Side-chain variants of a nanobody designed against YtxJ

The target was the bacillithiol system redox-active protein YtxJ, from Bacillales.

Target sequence: MSELPLITSEEQWESWLEESRKQPLLLLKHSTQCPISAEAFEAFRAFSGTSQAKSVRMGVVTVIEHRPVSNAIAEQLQVKHESPQALLIKDGKAVWHASHWNVTQESLAQAVAAHT

Starting nanobody, numbered sequentially along the chain: EVQLVESGGGLVQAGGSLRLFCAASGFTVRDYQQAWLRQAPGKRREWVALIVTEDMPFYAKSVKDRFTISRDNAKNTVSLQMNSLKPEDTAIYFCAKIEMNSDGIPISWGQGTQVTVSS

Predicted structure:
């Protein structure tokens, strides 16, 4: 399937969140049962192959299959859960997020450029 | 008993406008997300607009800046204002109740209302 890392446990998520203090994270909360999220996932994967993506660590949470991780992300970042939802995380805080049809290769590139 | 009843469809010429209404009963629209979906003949049902519990709207690219989803919590209704209509907007339009944690899975929808846009 995707070559993008999946975050499947709260312990793994806590490690990623701590690493955000060294390198920004670009995270996608993805619903495996939603066509809007399928489009967002394709955009996210396409962005991961660009030179602009080299400044961020990219990862995916499949929110239905890993609900506790999805809930922890929303609680710790204080961003209301949506899927699809992309978040750019620096120093343990969400500095940008977008949801639904606003998750595009263009919006991801603009967010990374603005915050890295 | 949960019901969603769409109305306001009809025949309109290209460039025209229509406003669709969705009357909900058996639940409070404020507590859920709602969406408008459409299905053209021979095509898969597609999502066109979504409104979340904070009344923030989201639109598919094909309808952005032409369609406006809104919610009237006092009347328990959802509406879709459609401007600058094109023949490719011709479809049956459905109002859907989205489970808050379903992550894009409709749990109820109505029978739909036909919109036909002539060239």
């Amino acid at each position: 399937m995707s070559e993008l890392p999946l975050i499947t446990s709260e312990e793994q998520w806590e490690s990623w969140l701590e690493e955000s203090r060294k390198q920004p994270l670009l995270l996608l909360k993805h619903s495996t049962q939603c066509p809007i999220s399928a489009e967002a996932f394709e955009a996210f994967r396409a962005f991961s192959g660009t030179s602009q993506a080299k400044s961020v660590r990219m990862g995916v949470v499949t929110v239905i299959e890993h609900r506790p991780v999805s809930n922890a992300i929303a609680e710790q970042l204080q961003v209301k859960h949506e899927s699809p939802q992309a978040l750019l995380i620096k120093d343990g805080k969400a500095v940008w997020h977008a949801s639904h049809w606003n998750v595009t290769q263009e919006s991801l590139a603009q967010a990374v450029a603005a915050h890295t | 008993e949960v019901q969603l009843v769409e109305s306001g469809g009809g025949l309109v010429q290209a460039g025209g406008s229509l406003r669709l209404f969705c009357a909900a009963s058996g639940f409070t629209v404020r507590d859920y997300q709602q969406a408008w979906l459409r299905q053209a003949p021979g095509k898969r049902r597609e999502w066109v607009a979504l409104i979340v519990t904070e009344d923030m709207p989201f639109y598919a690219k094909s309808v952005k800046d032409r369609f406006t989803i809104s919610r009237d919590n006092a009347k328990n209704t959802v509406s879709l204002q459609m401007n600058s209509l094109k023949p490719e907007d011709t479809a049956i339009y459905f109002c859907a109740k989205i489970e808050m944690n379903s992550d894009g899975i409709p749990i109820s929808w109505g029978q739909g209302t036909q919109v036909t846009v002539s060239s």

All structures were computer models, and all effects on binding were predicted from them rather than measured.

The first candidate combined Glu54Tyr and Phe58Ser in the binder's CDR2, and it was predicted to be an inferior binder to the starting design. Glu54 had formed a salt bridge with target Lys80, despite lying near the like charge of target Glu82, while Phe58 had rested against target His100 and Trp101. The variant could not be placed reliably on the target. Loss of either the charge or the ring could have been responsible.

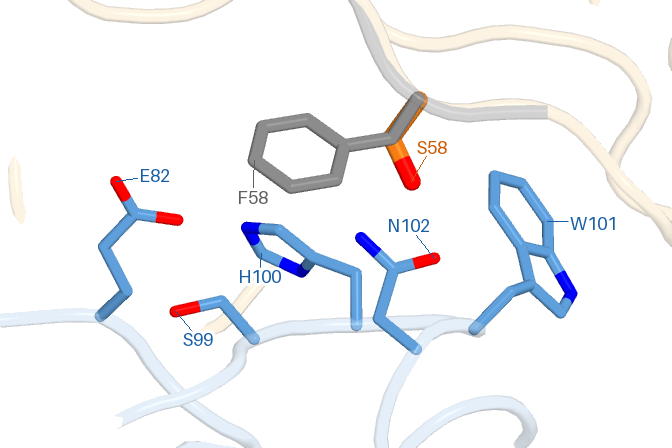
Phe58Ser overlaid on the earlier pose, with the old side chain in gray, the new one in orange and target residues, including His100 and Trp101, in blue. Each close-up shows one of several predicted models, with close polar atoms joined by dashes; a bond that most other predictions lack is treated as absent in the text.

Predicted affinity also went down for Phe58Met, made alone in the starting design. Methionine is hydrophobic, but it is flexible and lacks the flat face that phenylalanine had presented to target His100 and Trp101. No dependable binding arrangement emerged, which suggested that hydrophobicity alone was not enough here.

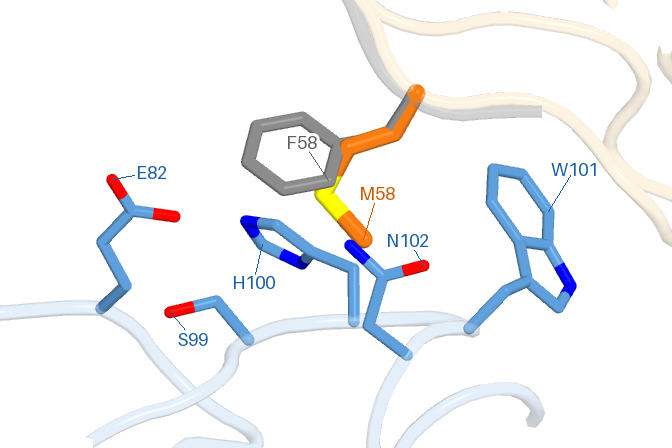
Phe58Met superimposed on the earlier pose, beside target Ser99, His100 and Trp101.

Modelled binding after the CDR2 mutations Val52Asn and Tyr59Val was weaker. Val52 had only grazed target Glu82 and His100, and Tyr59 had only brushed target Trp101. Such light contacts did not explain the decline, and the variant's position on the target was uncertain.

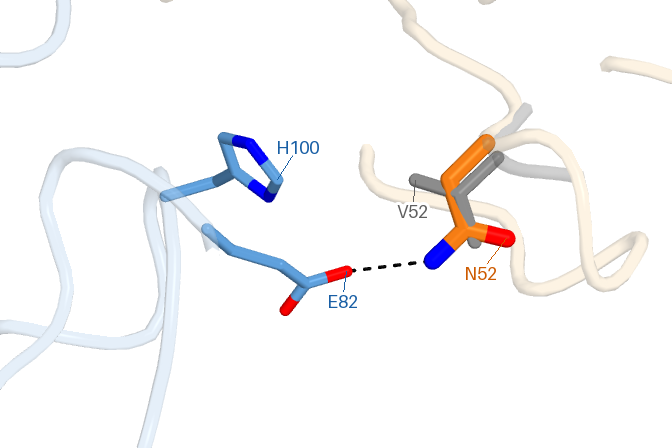
Val52Asn, shown with target Glu82 and His100.

With Gln34Met in CDR1 and Ile105Phe in CDR3, the nanobody was expected to be a far poorer binder. Gln34 had made no consistent contact with the target, whereas Ile105 had lain against target Gln33. A rigid ring may have fitted badly in place of isoleucine, or methionine may have disturbed the nanobody itself. There was no trustworthy model of the complex to distinguish these possibilities.

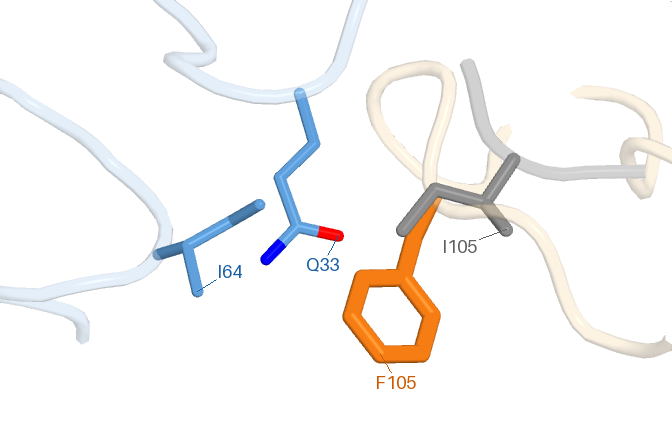
Ile105Phe, shown with target Gln33 and Ile64.

Predicted affinity for the Leu50Val candidate fell sharply. Leu50, in CDR2, had packed against target His100, and its replacement left no well-defined complex. Valine is shorter and branches closer to the backbone, so it probably could not reach as far toward the histidine ring. The starting design remained the best design so far.

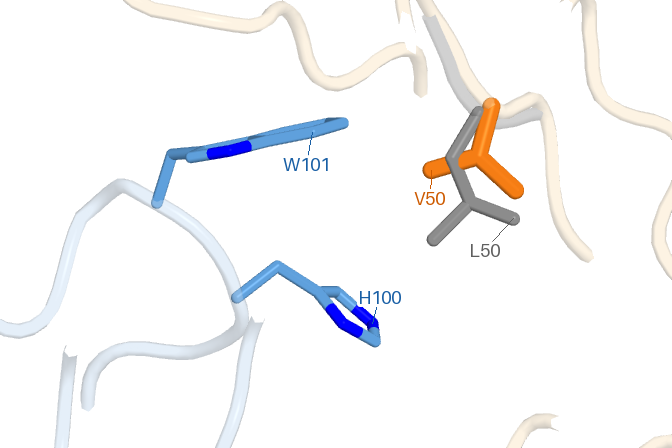
Leu50Val overlaid on the earlier pose, near target His100 and Trp101.

Computed binding after Val52Asn and Thr53Tyr in CDR2 was stronger. Where valine had scarcely met target Glu82, Asn52 formed a hydrogen bond to it, an amide being a natural donor to a carboxylate. Thr53 had hydrogen-bonded to target Lys80; Tyr53 instead lay against that lysine and hydrogen-bonded to the backbone of target His81. Both changes made chemical sense, but neither could be credited alone, particularly as Val52Asn had also appeared in an unfavorable pair. Both were carried forward.

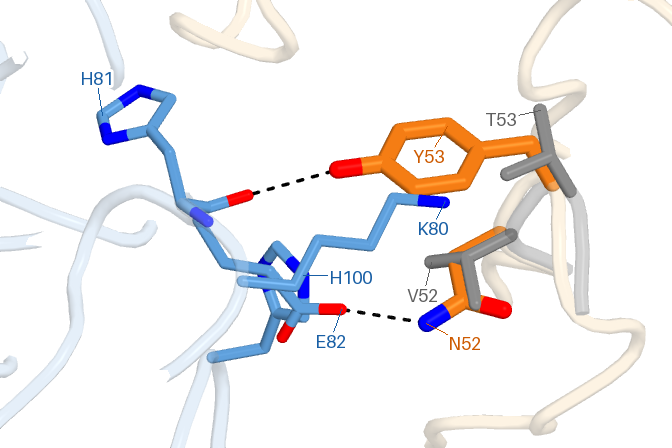
Thr53Tyr and Val52Asn, shown with target Lys80, His81, Glu82 and His100.

With Glu54Trp added to this new design, the nanobody was predicted to be a much inferior binder. In this background Glu54 had leaned on target Lys80 without the earlier salt bridge. A bulky, neutral indole may have suited the lysine's surroundings less well than an acidic side chain, although the variant could not be positioned with confidence.

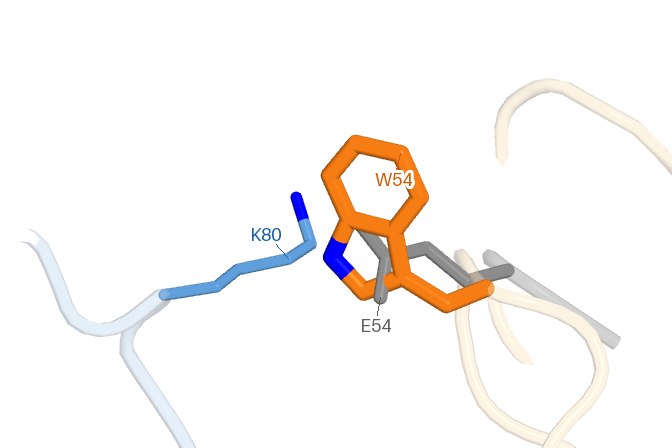
Glu54Trp, shown with target Lys80.

Predicted affinity dropped steeply for Leu50Phe, which replaced the leucine lying against target His100 and gave no reliable complex. A smaller and a larger hydrophobic residue had now both fared badly at binder position 50. The likely inference was that this site depended on the particular length and shape of leucine.

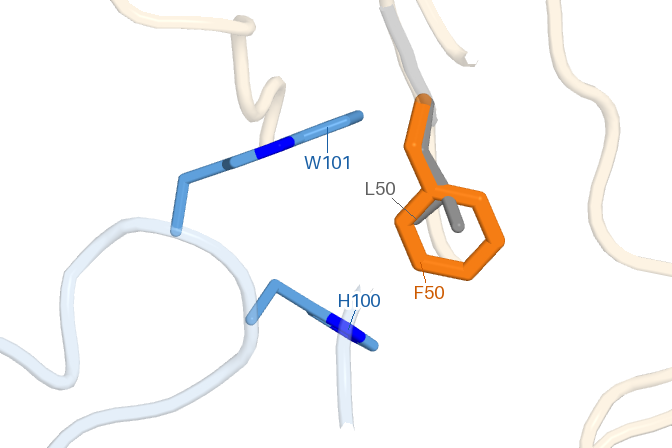
Leu50Phe superimposed on the earlier pose, near target His100 and Trp101.

Modelled binding after the binder mutations Gln33His and Glu54Tyr was much weaker. The binder's Gln33, in CDR1, had made only glancing contact with target His100, and Glu54 had rested on target Lys80. The new contacts could not be established. Every candidate with an aromatic residue at position 54 had lost ground, consistent with a poor fit for rings there, though only tryptophan had been tested alone.

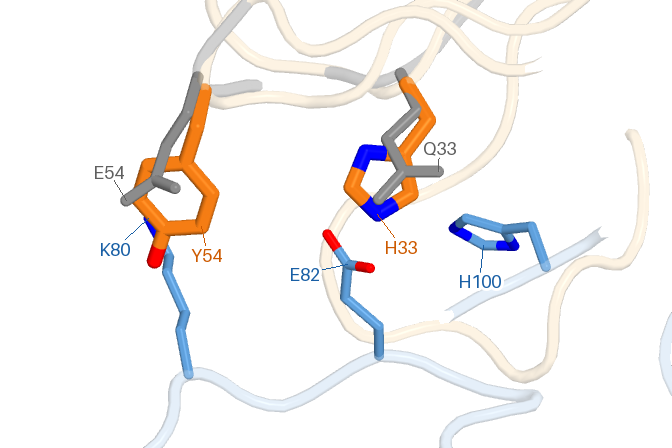
Gln33His and Glu54Tyr overlaid on the earlier pose, with target Lys80, Glu82 and His100.

With Met56Gln installed in CDR2, the nanobody was predicted to be a superior binder. Neither methionine nor glutamine touched the target consistently, so direct contacts did not explain the gain. Elsewhere, binder Asp103 acquired packing against target Ser83. The more polar glutamine may have subtly altered how the loops settled. This candidate became the best design so far.

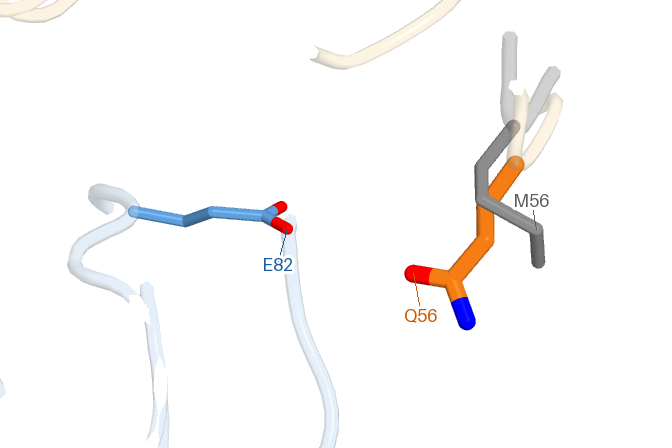
Met56Gln, shown with target Glu82.

Predicted affinity for the Ile105Ser candidate went down greatly. Isoleucine had given CDR3 a branched hydrocarbon surface to set against target Gln33, and the serine variant had no convincing placement. Although glutamine ends in a polar amide, its methylene groups can pack against nonpolar neighbors, and a small hydroxyl side chain probably offered too little surface.

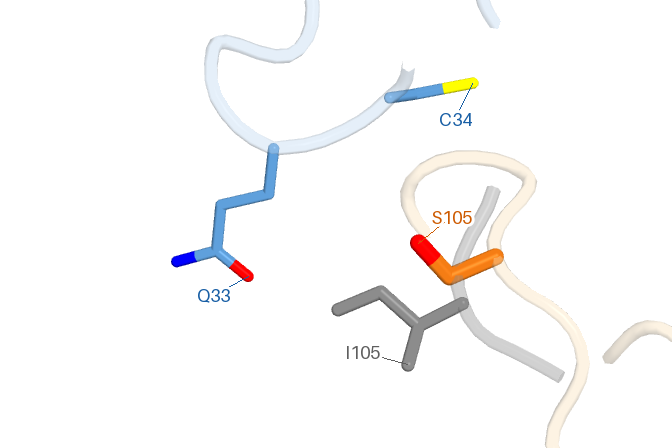
Ile105Ser, shown with target Gln33 and Cys34.

Computed binding after Phe58Thr and Asp103Gly was far weaker. Phe58 had covered target Ser99, His100 and Trp101. Asp103, in CDR3, had formed a salt bridge with target Arg67, hydrogen bonds with target His81 and Ser83, and a bond from its own backbone to target Ser31, while nestling against target Val63, Ile64 and Ser83. Glycine could supply none of the side-chain interactions, and threonine had no ring. No credible complex remained, and the cost could not be divided between the mutations.

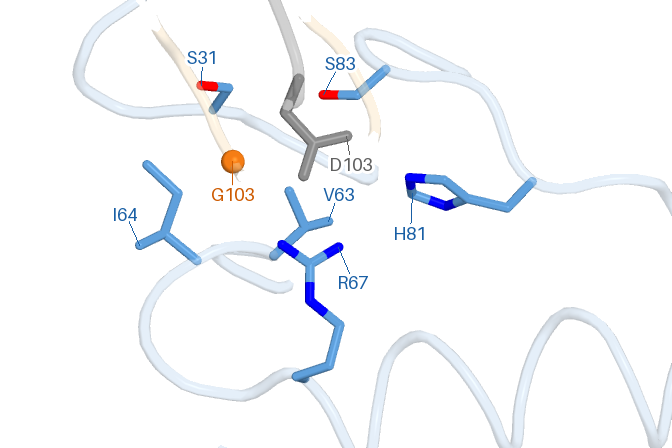
Asp103Gly, shown with target Ser31, Val63, Ile64, Arg67, His81 and Ser83.

With Tyr53Asn, the nanobody was expected to be a far inferior binder. In the best design so far, Tyr53 had only skimmed target Lys80 and His81, so its contacts did not account for the size of the loss. The large ring may have helped to shape CDR2 or to shelter the lysine, but the variant's binding geometry was too uncertain to tell.

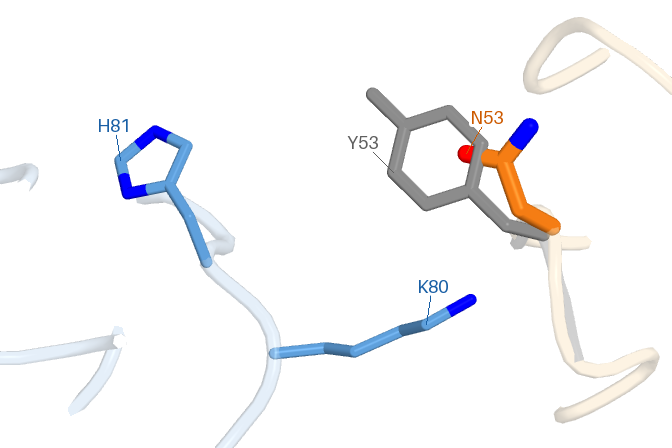
Tyr53Asn superimposed on the earlier pose, beside target Lys80 and His81.

Predicted affinity fell a long way for the candidate carrying Gln34Ile and Asn52Thr. The nanobody adopted a different pose, in which Thr52 lightly touched target Trp101 and the hydrogen bond from position 52 to target Glu82 was gone. Binder position 34 had no persistent target contact before or after. Threonine may have been too short to keep the bond, though an indirect effect of isoleucine was also possible.

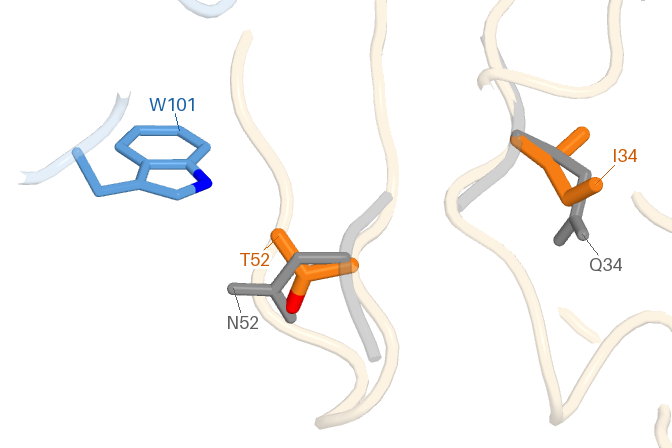
Asn52Thr and Gln34Ile, with the old binder overlaid on the new pose and target Trp101 drawn.

Modelled binding after Asn101Tyr in CDR3 was stronger. Asn101 had packed against target Arg67 and bonded to it through the binder backbone. Tyr101 kept the packing, while its backbone hydrogen bond went to target His81 instead. An aromatic ring offers a broad surface to arginine, and this may have reseated the loop. Binder Gln33 gained a hydrogen bond to target Glu82, and the backbone of binder Ser102 gained one to target Ser83, although Asp103 no longer packed against that target serine. The mutation was retained.

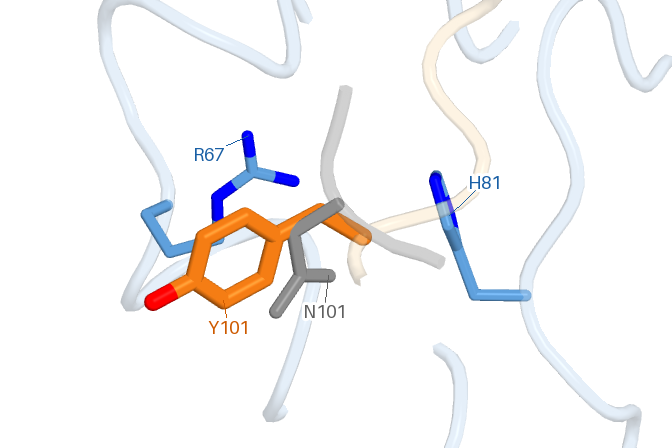
Asn101Tyr, shown with target Arg67 and His81.

With Phe58His installed in that design, the nanobody was predicted to be a much poorer binder. Histidine preserved a ring at the position that had faced target Ser99, His100 and Trp101, yet the complex became poorly defined. Imidazole is smaller and more polar than a phenyl group. Taken with the methionine result, this suggested that the site needed a side chain both flat and hydrophobic.

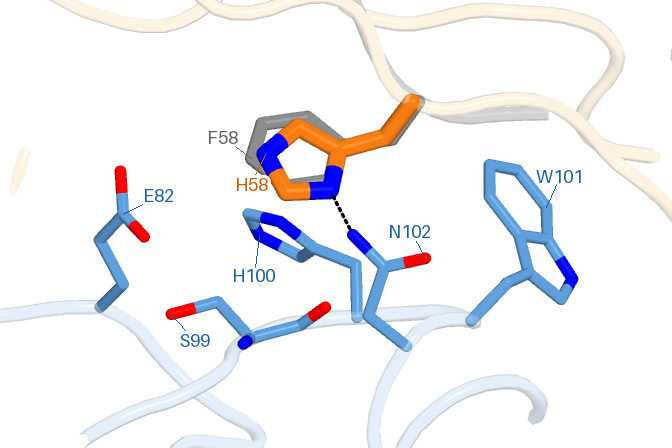
Phe58His, shown with nearby target residues including Ser99, His100 and Trp101.

Predicted affinity for the Tyr59Met and Ser102Gln candidate declined severely. Tyr59 had been in marginal contact with target Trp101, while Ser102 had used its backbone to hydrogen-bond with target Ser83. Glutamine has the same backbone groups, but its longer side chain might have crowded them out of position. With no secure model of the variant, and with Tyr59 also replaced in an earlier unfavorable pair, the cause stayed open.

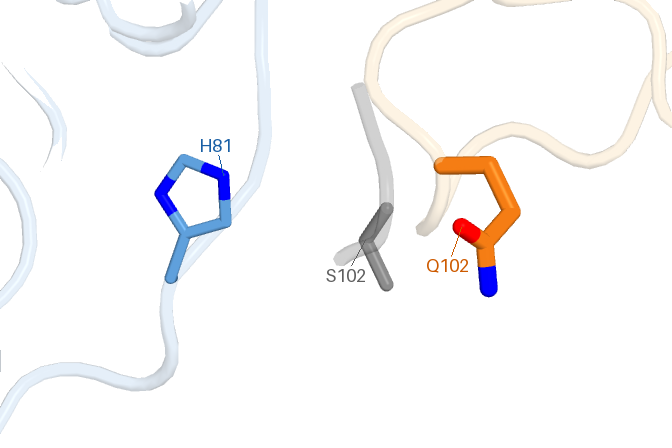
Ser102Gln, shown with target His81.

Computed binding after Tyr101Phe and Ile105Trp in CDR3 was much weaker. Phe101 did not pack against target Arg67 as tyrosine had, and its backbone bonded to that arginine instead of target His81. Trp105 lay against target Pro35, whereas isoleucine had met target Gln33. The hydrogen bonds that binder Gln33 and Ser102 had gained with Asn101Tyr also disappeared. The missing hydroxyl, the added bulk or both may have displaced the loop, and neither mutation was kept.

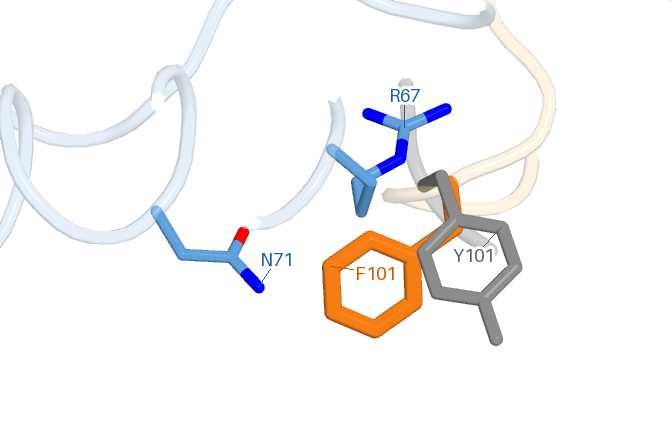
Tyr101Phe, shown with target Arg67 and Asn71.

The best design overall carried Val52Asn, Thr53Tyr, Met56Gln and Asn101Tyr. It was predicted to bind far better than the starting design, and its interface was modelled with confidence.

Final sequence: EVQLVESGGGLVQAGGSLRLFCAASGFTVRDYQQAWLRQAPGKRREWVALINYEDQPFYAKSVKDRFTISRDNAKNTVSLQMNSLKPEDTAIYFCAKIEMYSDGIPISWGQGTQVTVSS

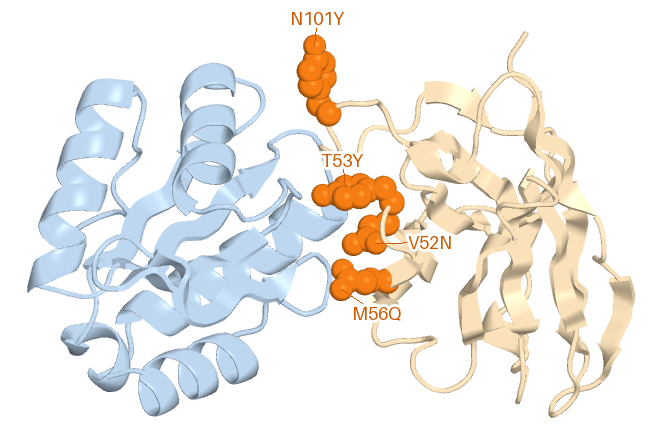
The whole final complex, with the target in pale blue, the binder in pale orange and the side chains introduced by Val52Asn, Thr53Tyr, Met56Gln and Asn101Tyr as orange spheres.

Around target His100 and Trp101, the predictions favored closely fitted hydrophobic side chains: leucine at binder position 50 and phenylalanine at 58, accompanied by the untested framework residues Trp47 and Ala60. Near target Lys80 and Glu82, they favored the binder's Asn52 as a hydrogen-bond donor together with the ring of Tyr53, with Gln33 and Glu54 retained. Glutamine was preferred to methionine at binder position 56, despite making no steady contact.

In CDR3, the favored design set Tyr101 against target Arg67, the backbone of Ser102 against target Ser83, and the branched Ile105 against target Gln33. The carboxylate of Asp103 engaged target Arg67, His81 and Ser83, although its contribution was never isolated. The predictions argued against shrinking or enlarging binder Leu50, replacing the phenyl ring at 58, placing a bulky aromatic residue at 54, or putting small polar side chains in place of Tyr53 and Ile105.